The target is the BioY protein from Eubacteriales.

Target sequence: MENKNLASSQLKINDIVQISLMAAITYIATAVINIPSGVIIKGVVHLGDSMVFLAAILLGKKKGFLSAAIGMCIFDLFSPYAIWAPFTFVIKGVMAYIAATIAYRKDYDGNNIFNNVFAFILGGIWMIGAYYLAGAMIMHFVTKIAFAQAFVLSAAEIPGNIAQVVAGMALALPLGKVLKKANVVKK

Starting binder sequence: SEEEEKEELVEKAQDLPKDMMLRILKAISDAIDDAGDGPEAEFLKFFVKFILYKSYKLSLKFIKFVLLN

Predicted complex (target, then binder):
């Protein structure tokens, strides 16, 4: 029991370090690299999705979830988009979880570029759909727009979110290959 | 004591992000050398200078907050 608790504490420290570093990278990348998208409640397109995908293939589903969720949630909290923060935590965390689950299926171990493309596409489809629904909910409950109109207006977020997925994949696939090959995450 | 264990964990945890960051920096440095001159190498240099360094400093704050609370 005591030896198991000491080993568990050591493993938790390694996990905390990996999650913290990757969450910080996700936050800083989102804050440094973003492009105004114009017409939606959340009016920027950023490259943080590349770090969400990277967290998924480097850290796996649980640690990837937490890294993406924390990094993106904190970005929203310190932005004009703070109302999004609880939605972003769940949406980006699950995005990373889906991507990691698919990236590590069978014996791929996050090292197969074609499977990673598939993984990132499925994570991206979740993110686009989830933000569409969250946007409609925010428009209805916060800005008092009728449900039908809220769902129509929330569709304006979809092109920006597609751009985020495409740009995120374009960066995460090559950078992920470099970092996976170098075994930067020690277990 | 519990406080002593926390302090030891914080001290040890502060060296671990340095080791991981150094491995990341080496991997990116090798990729820059392989890419030569061009937009790919320039982006990797930007990523190191403006993203990784700030991220390392921020991660130390995250780790300290989590371990002390």
């Amino acid at each position: 029991m005591e030896n198991k608790n000491l080993a568990s504490s050591q493993l938790k420290i390694n996990d905390i370090v990996q999650i913290s570093l990757m969450a910080a990278i996700t936050y800083i990348a989102t804050a440094v690299i973003n492009i105004p998208s114009g017409v939606i409640i959340k009016g920027v397109v950023h490259l943080g999705d590349s770090m969400v995908f990277l967290a998924a293939i480097l850290l796996g589903k649980k640690k990837g979830f937490l890294s993406a969720a924390i990094g993106m949630c904190i970005f929203d909290l310190f932005s004009p988009y703070a109302i999004w923060a609880p939605f972003t935590f769940v949406i980006k965390g699950v995005m990373a979880y889906i991507a990691a689950t698919i990236a590590y299926r069978k014996d791929y171990d996050g090292n197969n570029i074609f499977n990673n493309v598939f993984a990132f596409i499925l994570g991206g489809i979740w993110m686009i759909g989830a933000y569409y629904l969250a946007g409609a909910m925010i428009m209805h409950f916060v800005t008092k727009i009728a449900f039908a109109q809220a769902f129509v207006l929330s569709a304006a977020e979809i092109p920006g979110n597609i751009a985020q997925v495409v740009a995120g994949m374009a960066l995460a696939l090559p950078l992920g290959k470099v970092l996976k090959k170098a075994n930067v995450v020690k277990k | 004591s519990e406080e002593e264990e926390k302090e030891e964990l914080v001290e040890k945890a502060q060296d671990l992000p340095k080791d991981m960051m150094l491995r990341i920096l080496k991997a990116i440095s090798d990729a820059i050398d392989d890419a030569g001159d061009g937009p790919e190498a320039e982006f990797l240099k930007f990523f190191v200078k403006f993203i990784l360094y700030k991220s390392y400093k921020l991660s130390l704050k995250f780790i300290k907050f989590v371990l002390l609370n």

All structures and binding outcomes here come from prediction, and none has been measured.

## Variant 1

How does L9→I/A27→W affect the computed thermodynamic favourability of binding?

Prediction: It goes down sharply from the starting design. Binder position 9 loosens against target I13. The tryptophan rests on target A182 and V184, which alanine only grazed, but binder R23 stops packing against target V184 and K186, and binder M21 leaves target L21. The large ring may displace R23, though neither mutation is tested alone.

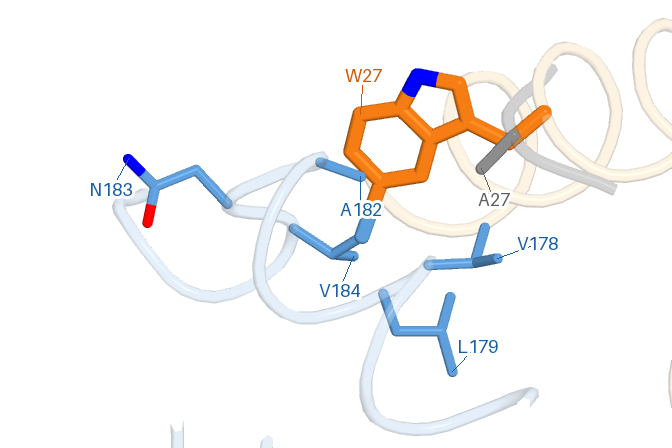
A27→W beside target A182 and V184, with the old side chain gray, the new one orange and target residues blue. Throughout, dashed lines are the polar contacts of just the one model drawn; the text counts only contacts that most of the models share.

## Variant 2

Is L58→A/F62→Y predicted to be better, worse or tied with the starting design?

Prediction: Much worse. Binder L58 lies against target A24, Y27 and I28, whereas alanine only skims A24 and I28. Of target S20, A23, A24 and I74, all met by binder F62, tyrosine keeps just S20. Lost nonpolar packing probably explains the drop.

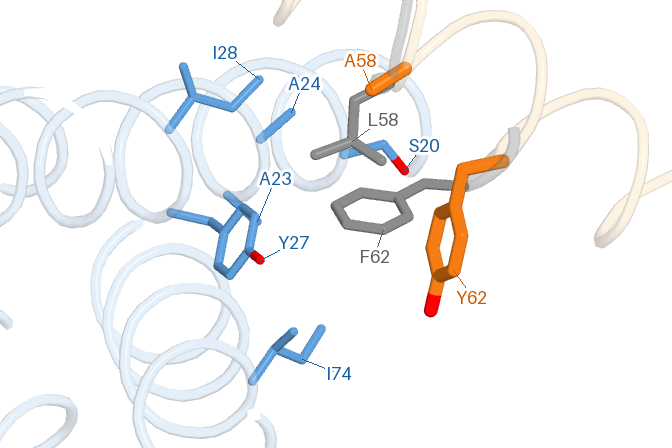
L58→A/F62→Y with target S20, A23, A24, Y27, I28 and I74.

## Variant 3

What affinity change is expected for L9→A/A27→K?

Prediction: An increase, making this the running best. Binder position 9 gives up target I13, while the lysine settles against target A182, perhaps through its hydrocarbon stem. Binder I24 gains target L179 and binder F47 gains target V32, although binder M21, F43 and F46 each lose some packing. The gains apparently outweigh the losses, but neither mutation can take sole credit.

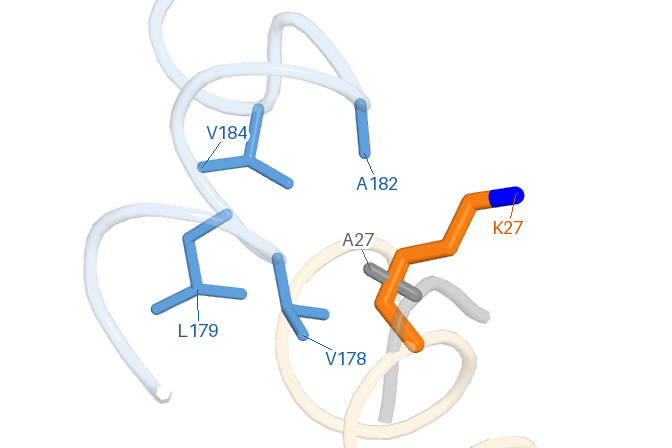
A27→K near target V178, L179, A182 and V184.

## Variant 4

What does P17→N do to modelled affinity for the target?

Prediction: It raises it, and the mutation joins the running best. Both proline and asparagine sit against target V17, and neighbouring binder L16 now reaches target N14. Proline lacks the backbone NH needed for helical hydrogen bonding, so replacing it may let the first helix seat more comfortably.

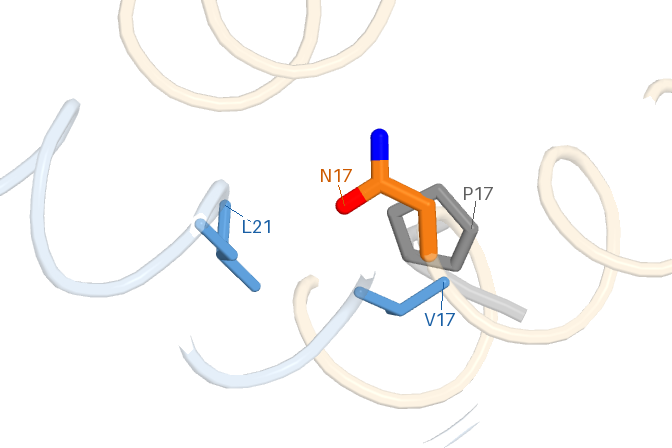
P17→N beside target V17 and L21.

## Variant 5

How does the computed favourability of binding respond to F47→L/F62→N?

Prediction: It is essentially unaffected, and the running best stands. Leucine at binder position 47 keeps target I33 but loses V32. Binder F62 by now rests only on target S20, and asparagine makes no lasting contact. Neither ring seems essential in this background.

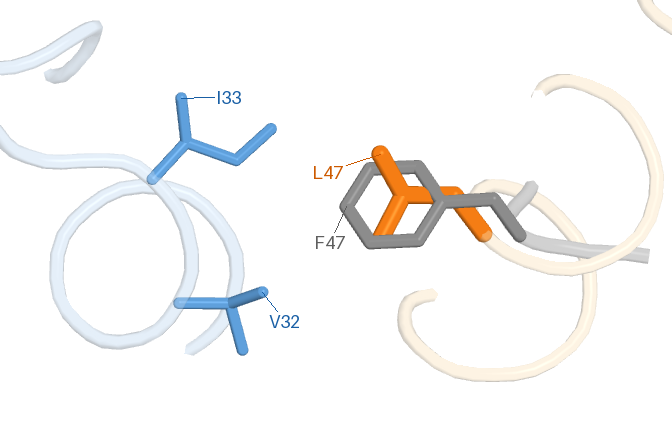
F47→L beside target V32 and I33.

## Variant 6

Which tag fits the prediction for V66→A: better, worse or tie?

Prediction: Tie, so valine stays. Near the end of the binder's second helix, valine leans on target I16, which alanine hardly reaches. Binder I24 and I28 also lose target L179 and L175, respectively. The contacts do not explain why these losses cost so little.

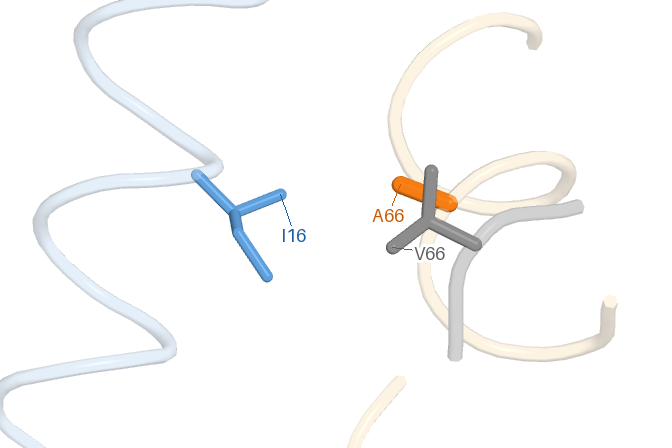
V66→A next to target I16.

## Variant 7

What is the expected affinity change for S59→L/V66→I?

Prediction: A large decrease. In the running best, binder S59 fits against target S20 and L21, and binder V66 against target I16. The variant cannot be placed reliably on the target, so its contacts are unknown. Leucine may be too large for the space serine occupies, though isoleucine could contribute too.

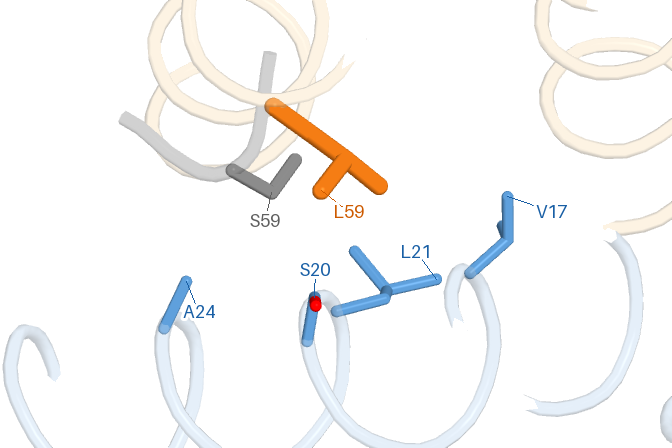
S59→L with target V17, S20, L21 and A24.

## Variant 8

Put simply, what does K54→R do to predicted affinity?

Prediction: It leaves it about the same, and lysine is retained. Both long, positively charged side chains lie against target I28, so the exchange probably preserves the local chemistry. Elsewhere, the binder's own I28 loses target L175 without an evident penalty.

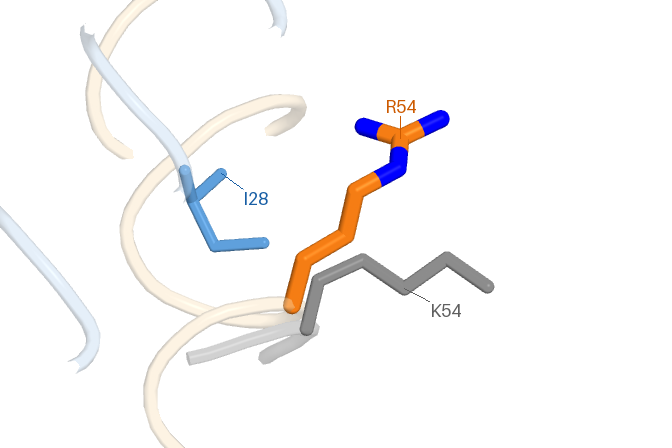
K54→R beside target I28.

## Variant 9

How is the modelled favourability of binding affected by M20→W/S59→T?

Prediction: It falls steeply. The tryptophan keeps target Q18 and L21 and adds target L59, while threonine retains target S20 and L21. Binder K27 gains target K181, but binder R23 loses its hydrogen bond to the target V184 backbone and its packing with V184 and K186. Added bulk at either position may shift the binder enough to dislodge R23.

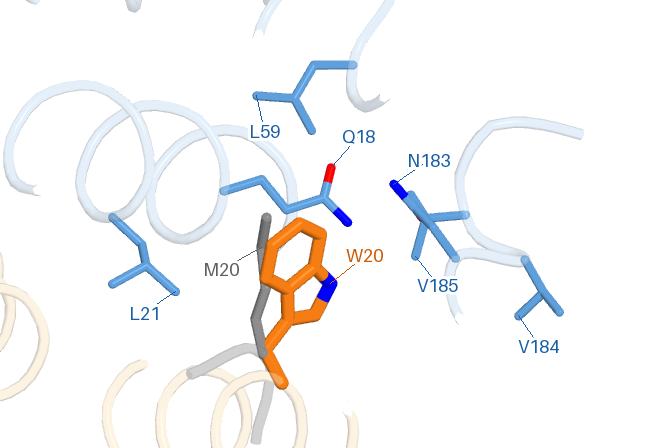
M20→W among target Q18, L21, L59 and V184.

## Variant 10

Does L16→F/Y56→L come out better, worse or tied in the prediction?

Prediction: Far worse. Phenylalanine at binder position 16 meets target N14 and V17, as leucine does, and binder position 56 only brushes target L21 before and after. These unchanged contacts leave the decline unexplained.

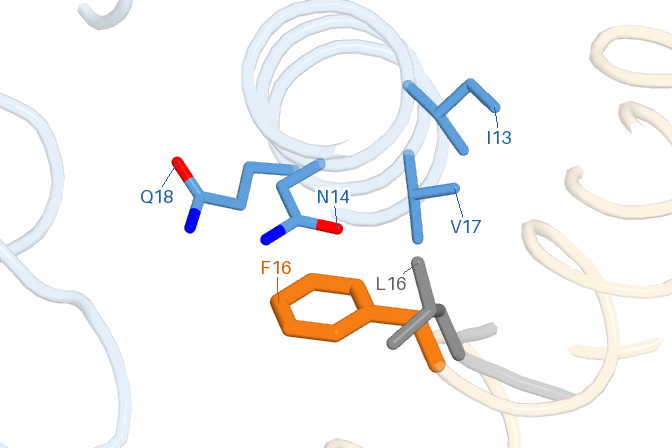
L16→F near target I13, N14, V17 and Q18.

## Variant 11

What change in affinity is expected from K12→D/L16→R?

Prediction: None to speak of, so neither mutation is kept. Binder position 12 stays at the fringe, near target Q10 and I13. The arginine retains target V17 and forms hydrogen bonds to target Q10 and N14. Those bonds may merely repay the cost of taking polar groups out of water.

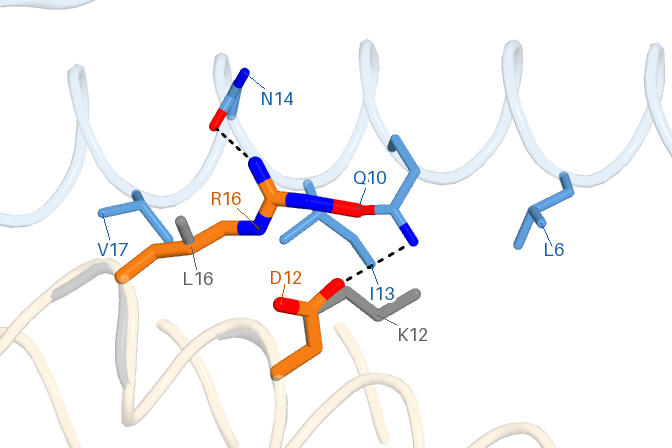
K12→D/L16→R with target Q10, I13, N14 and V17.

## Variant 12

What happens to the computed favourability of binding with I28→H/A31→I?

Prediction: It drops greatly. Binder position 28 switches from target L175 to L179, while position 31 stays on target V178. Binder K27 picks up target V178 and L179, and binder I24 loses L179. Polar histidine may suit this hydrophobic patch poorly, or the larger isoleucine may crowd it.

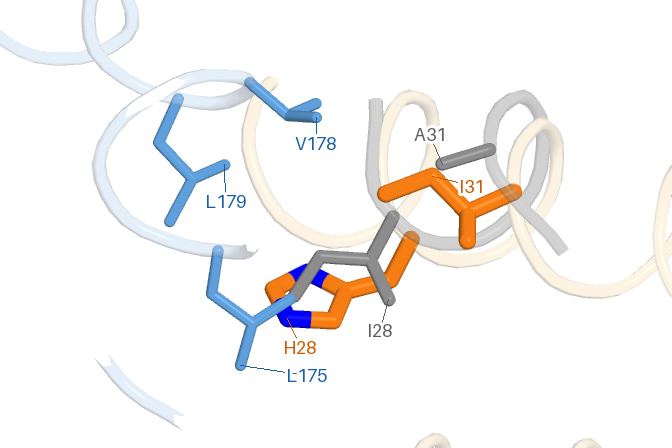
I28→H/A31→I beside target L175, V178 and L179.

## Variant 13

Better, worse or tie: what is predicted for S59→A/K61→H?

Prediction: Tie, leaving the running best unchanged. Alanine preserves serine's packing against target S20 and L21, suggesting that the hydroxyl is dispensable. Binder position 61 has no stable contact with either side chain, and binder I28 slips off target L175.

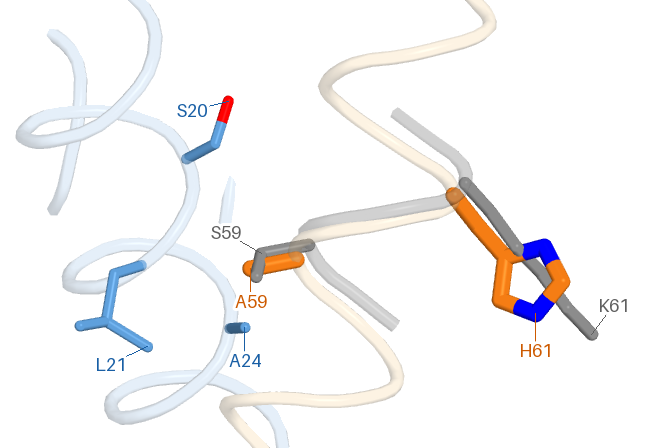
S59→A/K61→H with target S20, L21 and A24.

## Variant 14

How is affinity expected to change with N17→W/K27→F?

Prediction: It decreases a great deal. Binder N17 and K27 contact target V17 and A182, respectively, but with aromatic rings in their places no dependable bound arrangement emerges. Crowding is plausible and would fit the earlier tryptophan at position 27, although both variants include a second mutation.

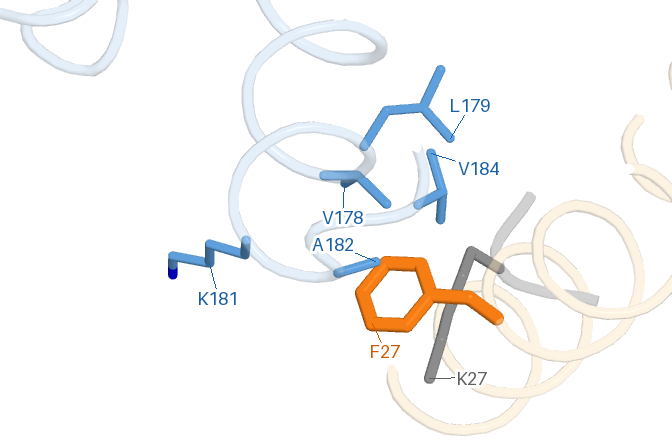
K27→F near target V178, L179, K181, A182 and V184.

## Variant 15

In plain terms, what does F47→M/K54→E do to modelled affinity?

Prediction: It raises it, and both mutations enter the running best. Binder F47 packs against target V32 and I33, whereas methionine only grazes V32. Glutamate keeps lysine's contact with target I28 despite the reversed charge. The contacts do not account for the gain, and neither mutation is tested alone.

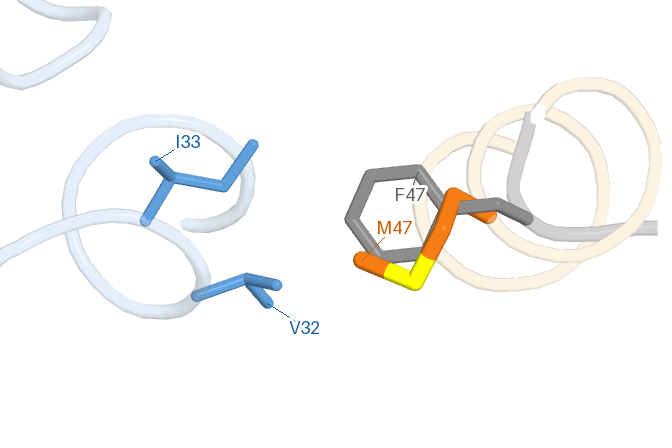
F47→M beside target V32 and I33.

## Which design comes out best overall?

The best design carries L9→A/P17→N/A27→K/F47→M/K54→E. It is predicted to bind far better than the starting design, and its interface is modelled with confidence.

Final binder sequence: SEEEEKEEAVEKAQDLNKDMMLRILKKISDAIDDAGDGPEAEFLKFMVKFILYESYKLSLKFIKFVLLN

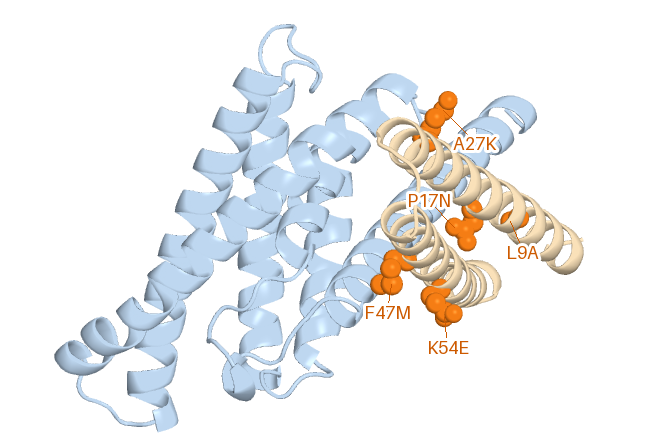
The whole final complex, with the target pale blue, the binder pale orange and side chains that differ from the start as orange spheres.

## What does this target want from a binder?

The predictions favour two helices presenting a largely nonpolar face. On the first, binder L16 and M20 cover target N14, V17, Q18 and L21, while aliphatic binder I24 and I28 cover target L175, L179 and V184. Binder R23 hydrogen-bonds to the target V184 backbone. Asparagine is favoured over proline at binder position 17, and lysine at 27 belongs to a favoured pair.

On the second helix, hydrophobic binder F50, I51, L52, L58, F62 and I63 follow the target from V17 to V32. Binder S55 hydrogen-bonds to the backbone of target A24 and I25, and binder position 59 appears to suit a small serine or alanine. Binder position 54 accepts long side chains of either charge, and 47 need not be aromatic.

The predictions argue against aromatic rings at binder positions 16, 17, 20 and 27, extra bulk at 59, and the pairs L58→A/F62→Y and I28→H/A31→I. Every one of these warnings comes from a double mutation, so the blame on any single position remains an inference.